Substitutions in a minibinder against an IrrE N-terminal-like domain-containing protein

The target was an IrrE N-terminal-like domain-containing protein from Intrasporangiaceae.

Target sequence, possibly a single domain of the protein: MKATSSTARLRHRRAVRDGRVLLGHGATVDDLVAALARKRERAVVVLPVALSGYAPSGAWIPMTDRDYLLVPTTASPTRRRAILCHEVGHILLGHEPALHDSLTPELMHAFAPTLPLETTRKVLQRTGYTNRQEADAEHVGTALSAALEDLARAGDWEASSRLSSRLR

Starting binder sequence: MSEELRKRIEEASLILGVLMFRAWPRLSDDARRLIIDAIKRVKGIDDPEERLRVLHEAGKETVGFPDEVLEALLKAAREHA

A model of the two together, with the target as the first chain:
């Protein structure tokens, strides 16, 4: 318990630090995602999908050479930001979902015959995150979302201030 | 079809797989069987778009994927190929 708590605190601090570096590249969640893609040296594709009650509100799906971030097509801009920040939280925290019983290699291969089986196995065998992982991702994600909102508000104040000066 | 487009459509099939298998614990035995049968069927299909459509139809019948899921996946594959 205590060793797990210490490791979780270190992971959290690292995620916040890395998140602050990403936030230096703009005030939108799309800016944050673009900065994440550069840091990870791989493309990140945000994919709007009609996610209903059959799927979680969002998903991070790492492929061989890119990441897909799924978001609901019906999400408001504020909800979209929260969902993406949550998934970025998982990435920054280094979360890996648990693997469960798998399909046979032959059946996994049928999904994507030209991709490495290793990639297909890692993608298809993911079951999800633990409750603790979800809580930690929510905490980091909420902090990121709030920081993006603050940056956007600060930019608006600065633009408004410059306009006031010019009208003198 | 370019090699890059084929790869992106195959990644779309993996995305459908993730969504189906995250729902797996909640599916009936009949629904699980239907998904497995669809996977076995696509082994004999060379066209990646046709494979994606077969898998999507299985997801529609079992998990409840709307048609918009297929359209979004194809759009993404074409845009990022």
């Amino acid at each position: 318990m205590k060793a797990t708590s210490s490791t979780a605190r270190l992971r959290h601090r690292r995620a916040v630090r890395d998140g602050r570096v990403l936030l230096g590249h703009g005030a939108t969640v799309d800016d944050l995602v673009a900065a994440l893609a550069r840091k990870r040296e791989r493309a990140v594709v945000v994919l709007p999908v009609a996610l209903s009650g059959y799927a979680p509100s969002g998903a991070w799906i790492p492929m061989t050479d890119r990441d897909y971030l799924l978001v609901p097509t019906t999400a408001s801009p504020t909800r979209r930001r929260a969902i993406l920040c949550h998934e970025v939280g998982h990435i920054l925290l280094g979360h890996e979902p648990a693997l469960h019983d798998s399909l046979t290699p032959e059946l996994m291969h049928a999904f994507a015959p030209t991709l490495p089986l290793e990639t297909t196995r890692k993608v298809l065998q993911r079951t999800g995150y633990t409750n603790r992982q979800e809580a930690d991702a929510e905490h980091v994600g909420t902090a990121l979302s709030a920081a993006l909102e603050d940056l956007a508000r600060a930019g608006d104040w600065e633009a408004s201030s410059r306009l006031s000066s010019r009208l003198r | 079809m370019s090699e890059e487009l084929r790869k992106r459509i195959e990644e779309a099939s993996l995305i459908l797989g993730v969504l189906m298998f995250r729902a797996w614990p909640r599916l009936s035995d009949d629904a699980r069987r239907l998904i497995i049968d669809a996977i076995k069927r696509v082994k004999g299909i060379d066209d990646p778009e046709e494979r994606l459509r077969v898998l999507h139809e299985a997801g529609k019948e079992t998990v409840g994927f709307p048609d918009e899921v297929l359209e979004a996946l194809l759009k993404a594959a074409r845009e990022h190929a």

All the structures and effects on binding described here were predicted by computation, and none was measured.

The first candidate carried A72F in binder helix 4, where the alanine only grazed target L47 and P48. It scored below the starting design. The phenylalanine found no stable contact with the target, and binder E4 came close to the like-charged target D65. The ring apparently added bulk without finding a place to pack.

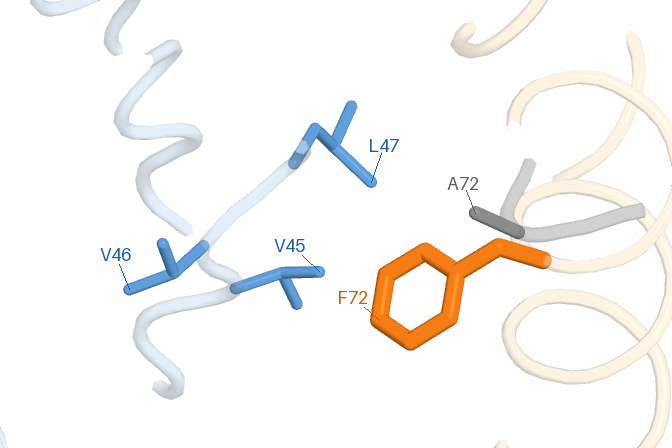
A72F near target V45, V46 and L47, with the old binder laid onto the new pose, the old side chain gray, the new one orange and target residues blue. These views use one predicted model apiece and draw its polar contacts as dashes; the discussion ignores those that don't recur across predictions.

E11P, S13E and L14E were tried together in binder helix 1. E11 had rested against target M63 and Y68, hydrogen bonding to the latter, S13 had touched target F111, and L14 had sat among target M63, F111, A112, T120, V123 and L124. The candidate scored far below the starting design and could not be placed reliably on the target. A proline within a helix and a charge in a hydrophobic site were both plausible causes, but the substitutions were not tested separately.

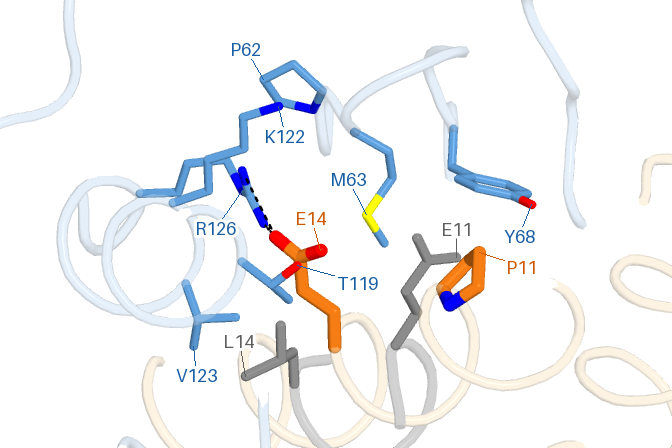
L14E and E11P, with target residues including M63, Y68 and V123.

M20I replaced a helix 1 methionine that lay against target F111. The result scored below the starting design. Isoleucine only brushed target L103, and binder L14 exchanged target F111 and L124 for L115. Although binder E10 and V18 also picked up contacts, the shorter, branched side chain probably left F111 less well covered.

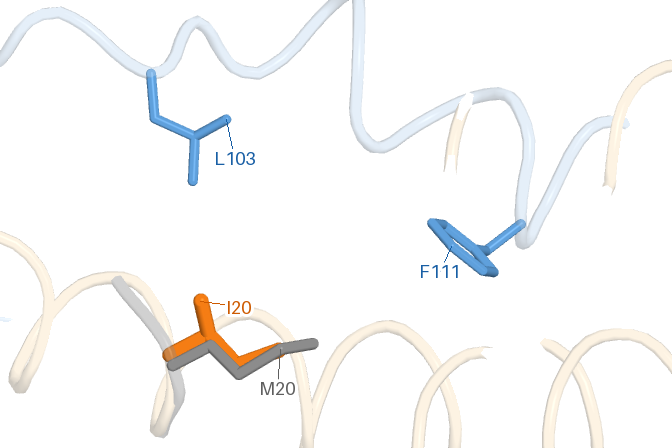
M20I beside target L103 and F111.

Also in helix 1, L16I changed a leucine with no consistent target contact. This candidate scored above the starting design and became the best design so far. The isoleucine made no consistent contact either, so the interface did not explain the gain.

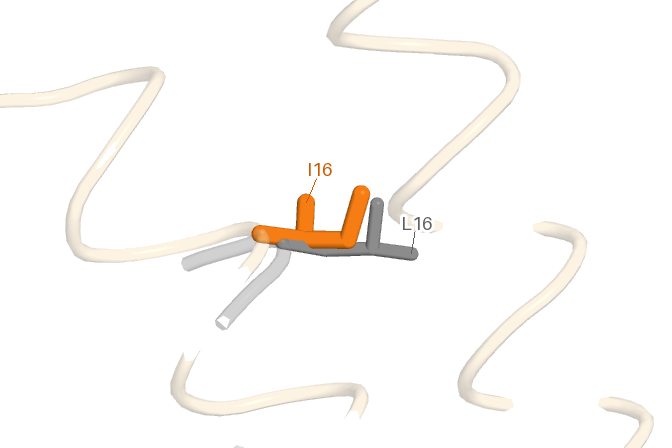
L16I, with no target residue near enough to be drawn.

With I16 carried forward, E11L removed a glutamate that packed against target M63 and Y68 and hydrogen bonded to T64 and Y68, while sitting near the negative charge of target D65. It scored far below the best design so far. Leucine kept the packing but could not make the hydrogen bonds, and the salt bridge from binder K7 to target D65 also disappeared. Those polar interactions seemed to be worth much more than any relief from charge repulsion.

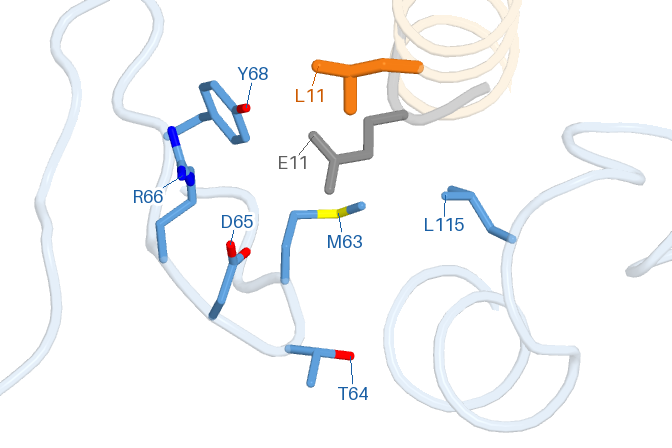
E11L among target residues including M63, T64, D65 and Y68.

F21I took an aromatic ring from helix 1, where it had met target H100, L103 and T127. The score fell below that of the best design so far. Isoleucine touched target L124 instead, and binder M20 lost its contact with target F111. The smaller side chain probably could not span the surface that the ring had covered.

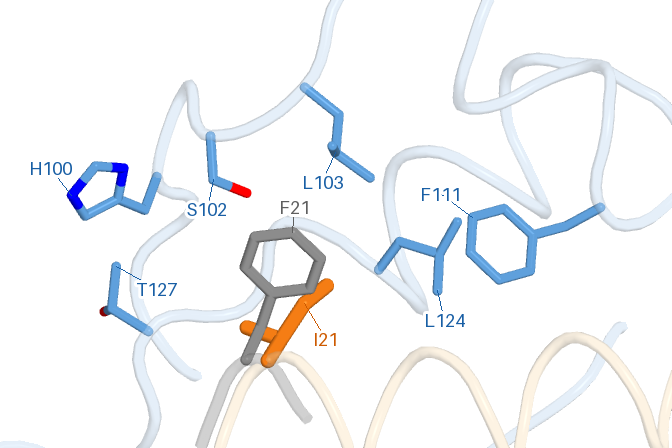
F21I, with target residues including H100, L103, L124 and T127.

Back in helix 4, A72I replaced the alanine lying at the fringe of target L47, P48 and V49. This candidate scored far below the best design so far, and no dependable bound arrangement emerged. There were therefore no new contacts to interpret, although this result and A72F together suggested limited room at the position.

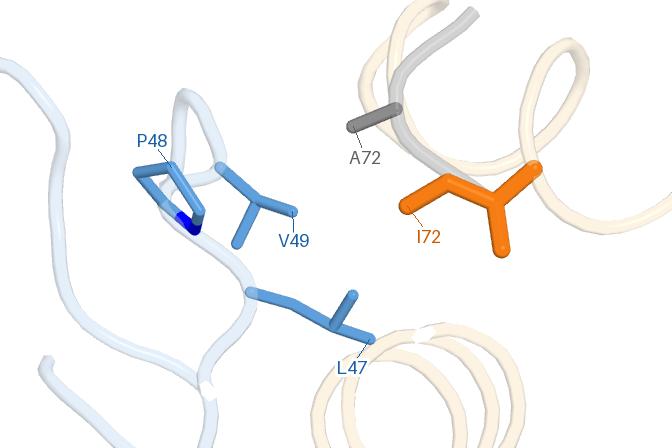
A72I laid onto the earlier design's pose, beside target L47, P48 and V49.

The next candidate combined K7L, F21L and L73A. Binder K7 had formed a salt bridge with target D65 and leaned on L115, F21 had covered target H100, L103 and T127, and L73, in helix 4, had lightly touched target L47. Together the substitutions scored far below the best design so far. L7 kept only the contact with target L115, L21 met target L103 and L124, and A73 had no lasting partner, while binder S13 came away from target F111. Losing the salt bridge and the ring may both have mattered, but their shares could not be separated.

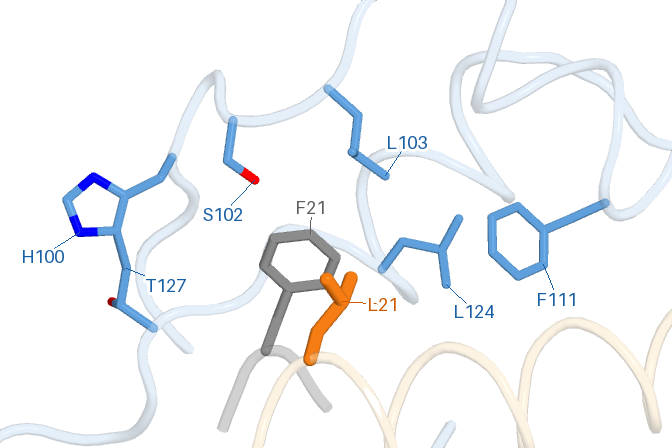
F21L, with target residues including H100, L103, L124 and T127.

In binder helix 3, R51M replaced an arginine resting on target P113. It scored below the best design so far. Methionine still reached P113, so the local contacts offered little explanation, though elsewhere binder M20 lost its packing against target F111.

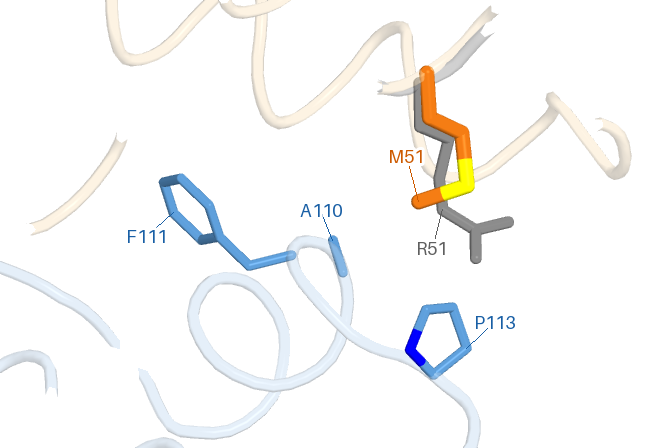
R51M near target A110, F111 and P113.

L19F enlarged a helix 1 leucine that sat against target L51, P56 and L70. The candidate scored below the best design so far. The ring contacted target L51, A55 and L70, and binder E10 gained target L115, but binder I15 lost target L70. The extra bulk may have disturbed the packing of that neighbor, one helical turn away.

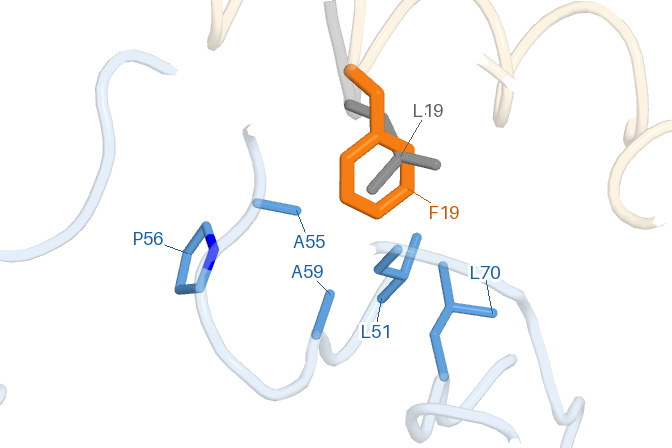
L19F among target L51, A55, P56, A59 and L70.

R6L, F21W and I39Y came as a group. Binder R6 had touched target T114, F21 had occupied its site at target H100, L103 and T127, and I39, in helix 2, had bridged target L107 and F111. The group scored below the best design so far. L6 retained target T114, but W21 held only target L103 and Y39 only target L107. Binder E10 gained packing and a backbone hydrogen bond with target L115. The larger aromatics may have fitted their sites poorly, although neither was tested alone.

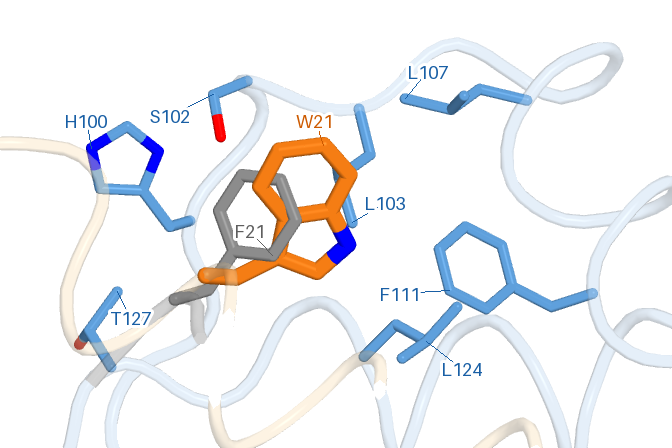
F21W, with target residues including H100, L103, L107 and T127.

K40Y changed a helix 2 lysine that just reached target L107. Its score came out below that of the best design so far. Tyrosine packed more fully against L107, and binder E10 gained target L115, while binder S13 lost target F111. The added packing apparently did not make up for small rearrangements elsewhere.

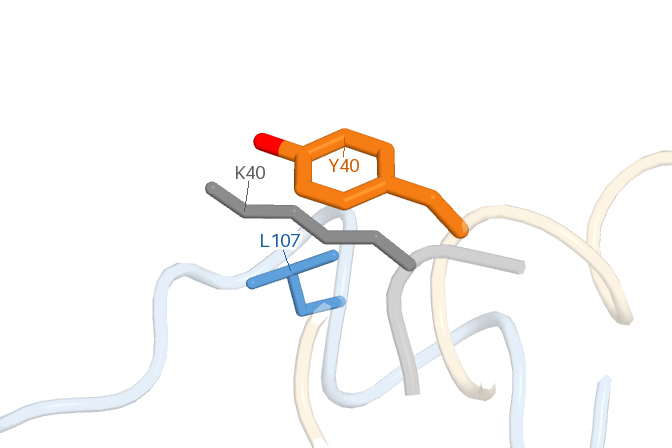
K40Y beside target L107.

Another candidate joined G17A, F21Y and H80N. Binder G17 had skimmed target F111, L124 and T127, F21 had lain on target H100, L103 and T127, and H80, at the end of helix 4, had packed against target V45 and R66. This combination scored below the best design so far. A17 settled against target F111 as binder M20 lost it, Y21 met target L103, L124 and T127, and N80 hardly reached the histidine's partners. Looser packing by helix 4 or crowding near target F111 could have been responsible.

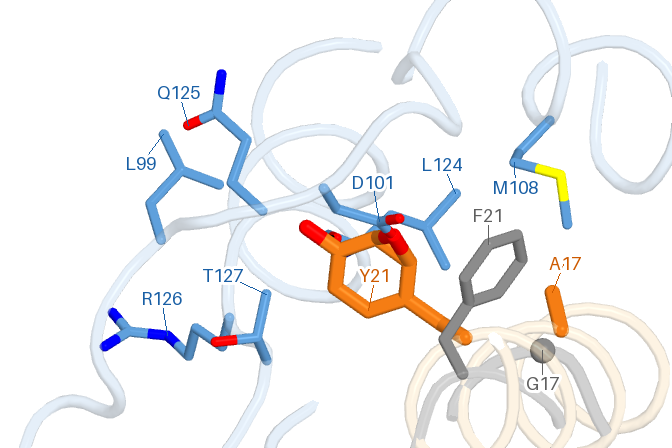
F21Y and G17A, with target residues including M108, L124 and T127.

I15Q put a polar amide in helix 1, where isoleucine had nestled among target I61, M63, Y68 and L70. The candidate scored far below the best design so far. The binder shifted on the target, and the glutamine ended up against target V49 and A50, hydrogen bonding to the A50 backbone. Binder K7 and R8 both lost their salt bridges to target D65. A hydrophobic side chain here most likely helped hold the whole helix in register.

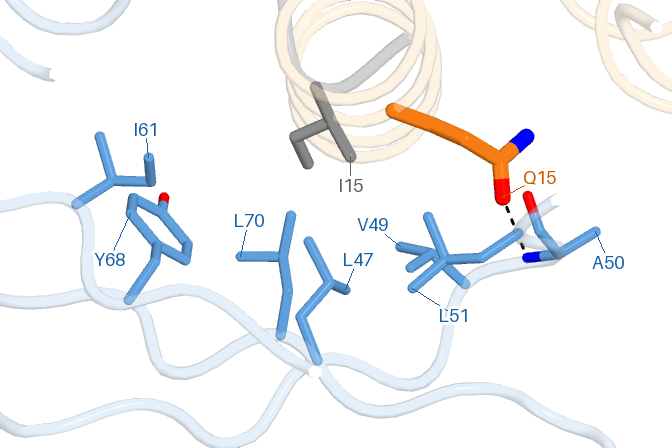
I15Q, with target residues including V49, A50, I61, Y68 and L70.

A72M placed a long, flexible side chain where alanine made glancing contact with target L47, P48 and V49. It scored far below the best design so far, even though methionine packed against L47. All three larger residues had now done worse than alanine, suggesting that helix 4 needed a close approach to this target strand. Size alone did not explain the pattern, since phenylalanine had cost the least.

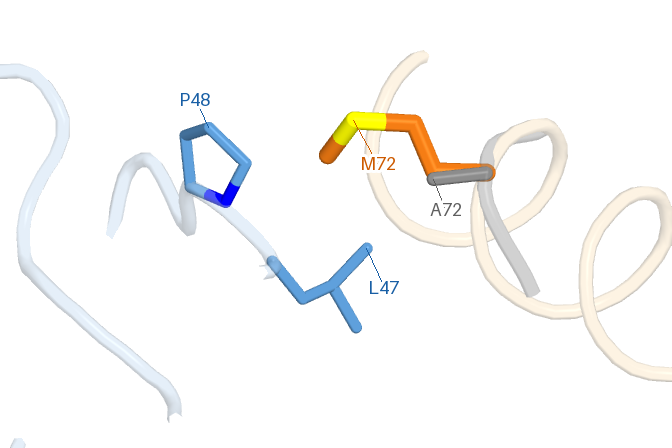
A72M beside target L47 and P48, with the old binder laid onto the new pose.

V18W introduced a large aromatic into helix 1, in place of a valine that touched target I61, V123, L124 and T127. The candidate scored above the best design so far and took its place, carrying both I16 and W18. Tryptophan kept target I61 and reached P56, A59 and R126. Binder E10 and L14 gained target L115, while S13 and L14 lost target F111 and I15 lost target I61. The indole probably filled a broad, largely nonpolar space that valine could not span, enough to outweigh those losses.

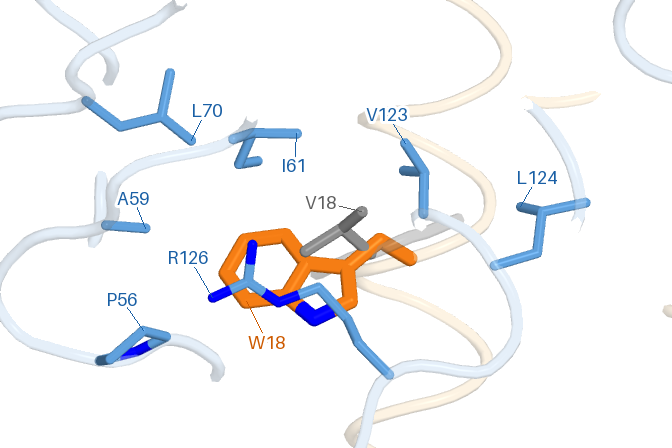
V18W among target residues including P56, A59, I61, V123 and R126.

On that background, K7S shortened the lysine that paired with target D65 and lay along target L115. It scored about level with the best design so far and was not kept. Serine made no salt bridge and only grazed target T114 and L115. The bridge thus appeared dispensable in this design, perhaps because binder R8 could also pair with D65, which cautioned against blaming the earlier drops on its loss alone.

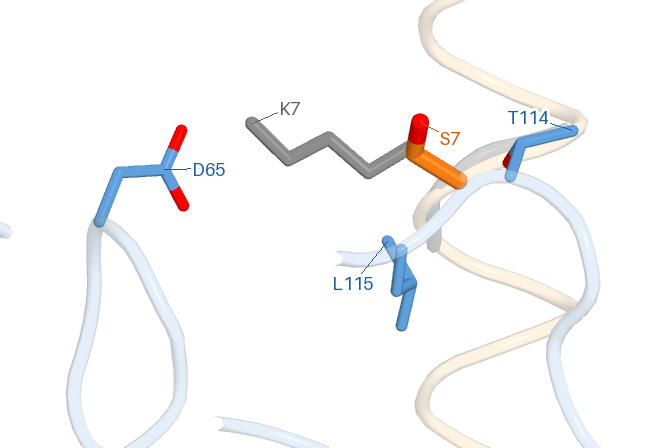
K7S near target D65, T114 and L115.

E10Q, L55F and V69L altered three binder helices at once. E10, in helix 1, had run along the target loop from A112 to L115 and hydrogen bonded to both the backbone and side chain of T114. L55, in helix 3, had touched target F111, and V69, in helix 4, had touched target V49. This candidate scored above the best design so far, and all three substitutions were kept. Q10 preserved the hydrogen bonds, F55 covered target A110 as well as F111, and L69 stayed on target V49. Elsewhere, binder L14 regained target F111, W18 added target V123, and R22 hydrogen bonded to the backbone of target Y54, while binder L14, F21 and V42 lost target L115, L124 and A110, respectively. Fuller packing around target F111 was a plausible reason, but no single substitution could be credited.

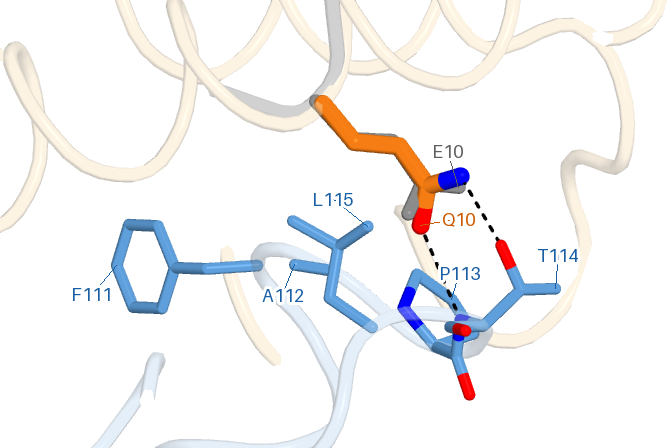
E10Q beside target F111, A112, P113, T114 and L115.

That candidate was the best overall. With E10Q, L16I, V18W, L55F and V69L, it scored far above the starting design, and its interface was predicted with confidence.

Final binder sequence: MSEELRKRIQEASLIIGWLMFRAWPRLSDDARRLIIDAIKRVKGIDDPEERLRVFHEAGKETVGFPDELLEALLKAAREHA

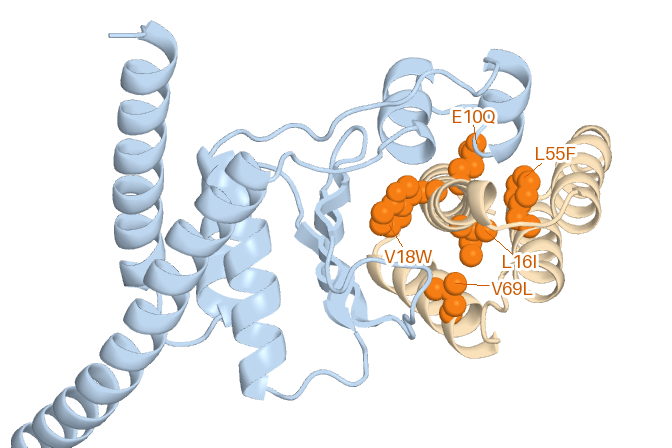
The whole final complex, with the target pale blue, the binder pale orange and the side chains that differ from the start as orange spheres.

Taken together, the predictions favored a binder whose helix 1 carried the interface on a hydrophobic face. That meant leucine at 14 among target M63, F111, V123 and L124, isoleucine at 15 against target M63 and L70, and tryptophan at 18 reaching target P56, A59 and I61. Further along the helix, leucine at 19 was preferred to phenylalanine, methionine at 20 to isoleucine, and phenylalanine at 21 to isoleucine. The other replacements at 21 appeared only in combinations, all of which scored lower.

Beside this face, the predictions favored hydrogen bonding side chains: glutamate at binder position 11 for target Y68, and glutamine or glutamate at 10 for target T114. The salt bridge from binder K7 appeared optional. The best design also covered target F111 with I39 and F55, and kept K40, R51 and I16, though contacts did not account for the benefit of I16. The changes to avoid, by these predictions, were polar or charged residues on the hydrophobic face, loss of the hydrogen bonding at binder position 11, probably proline within helix 1, and larger side chains in place of binder A72.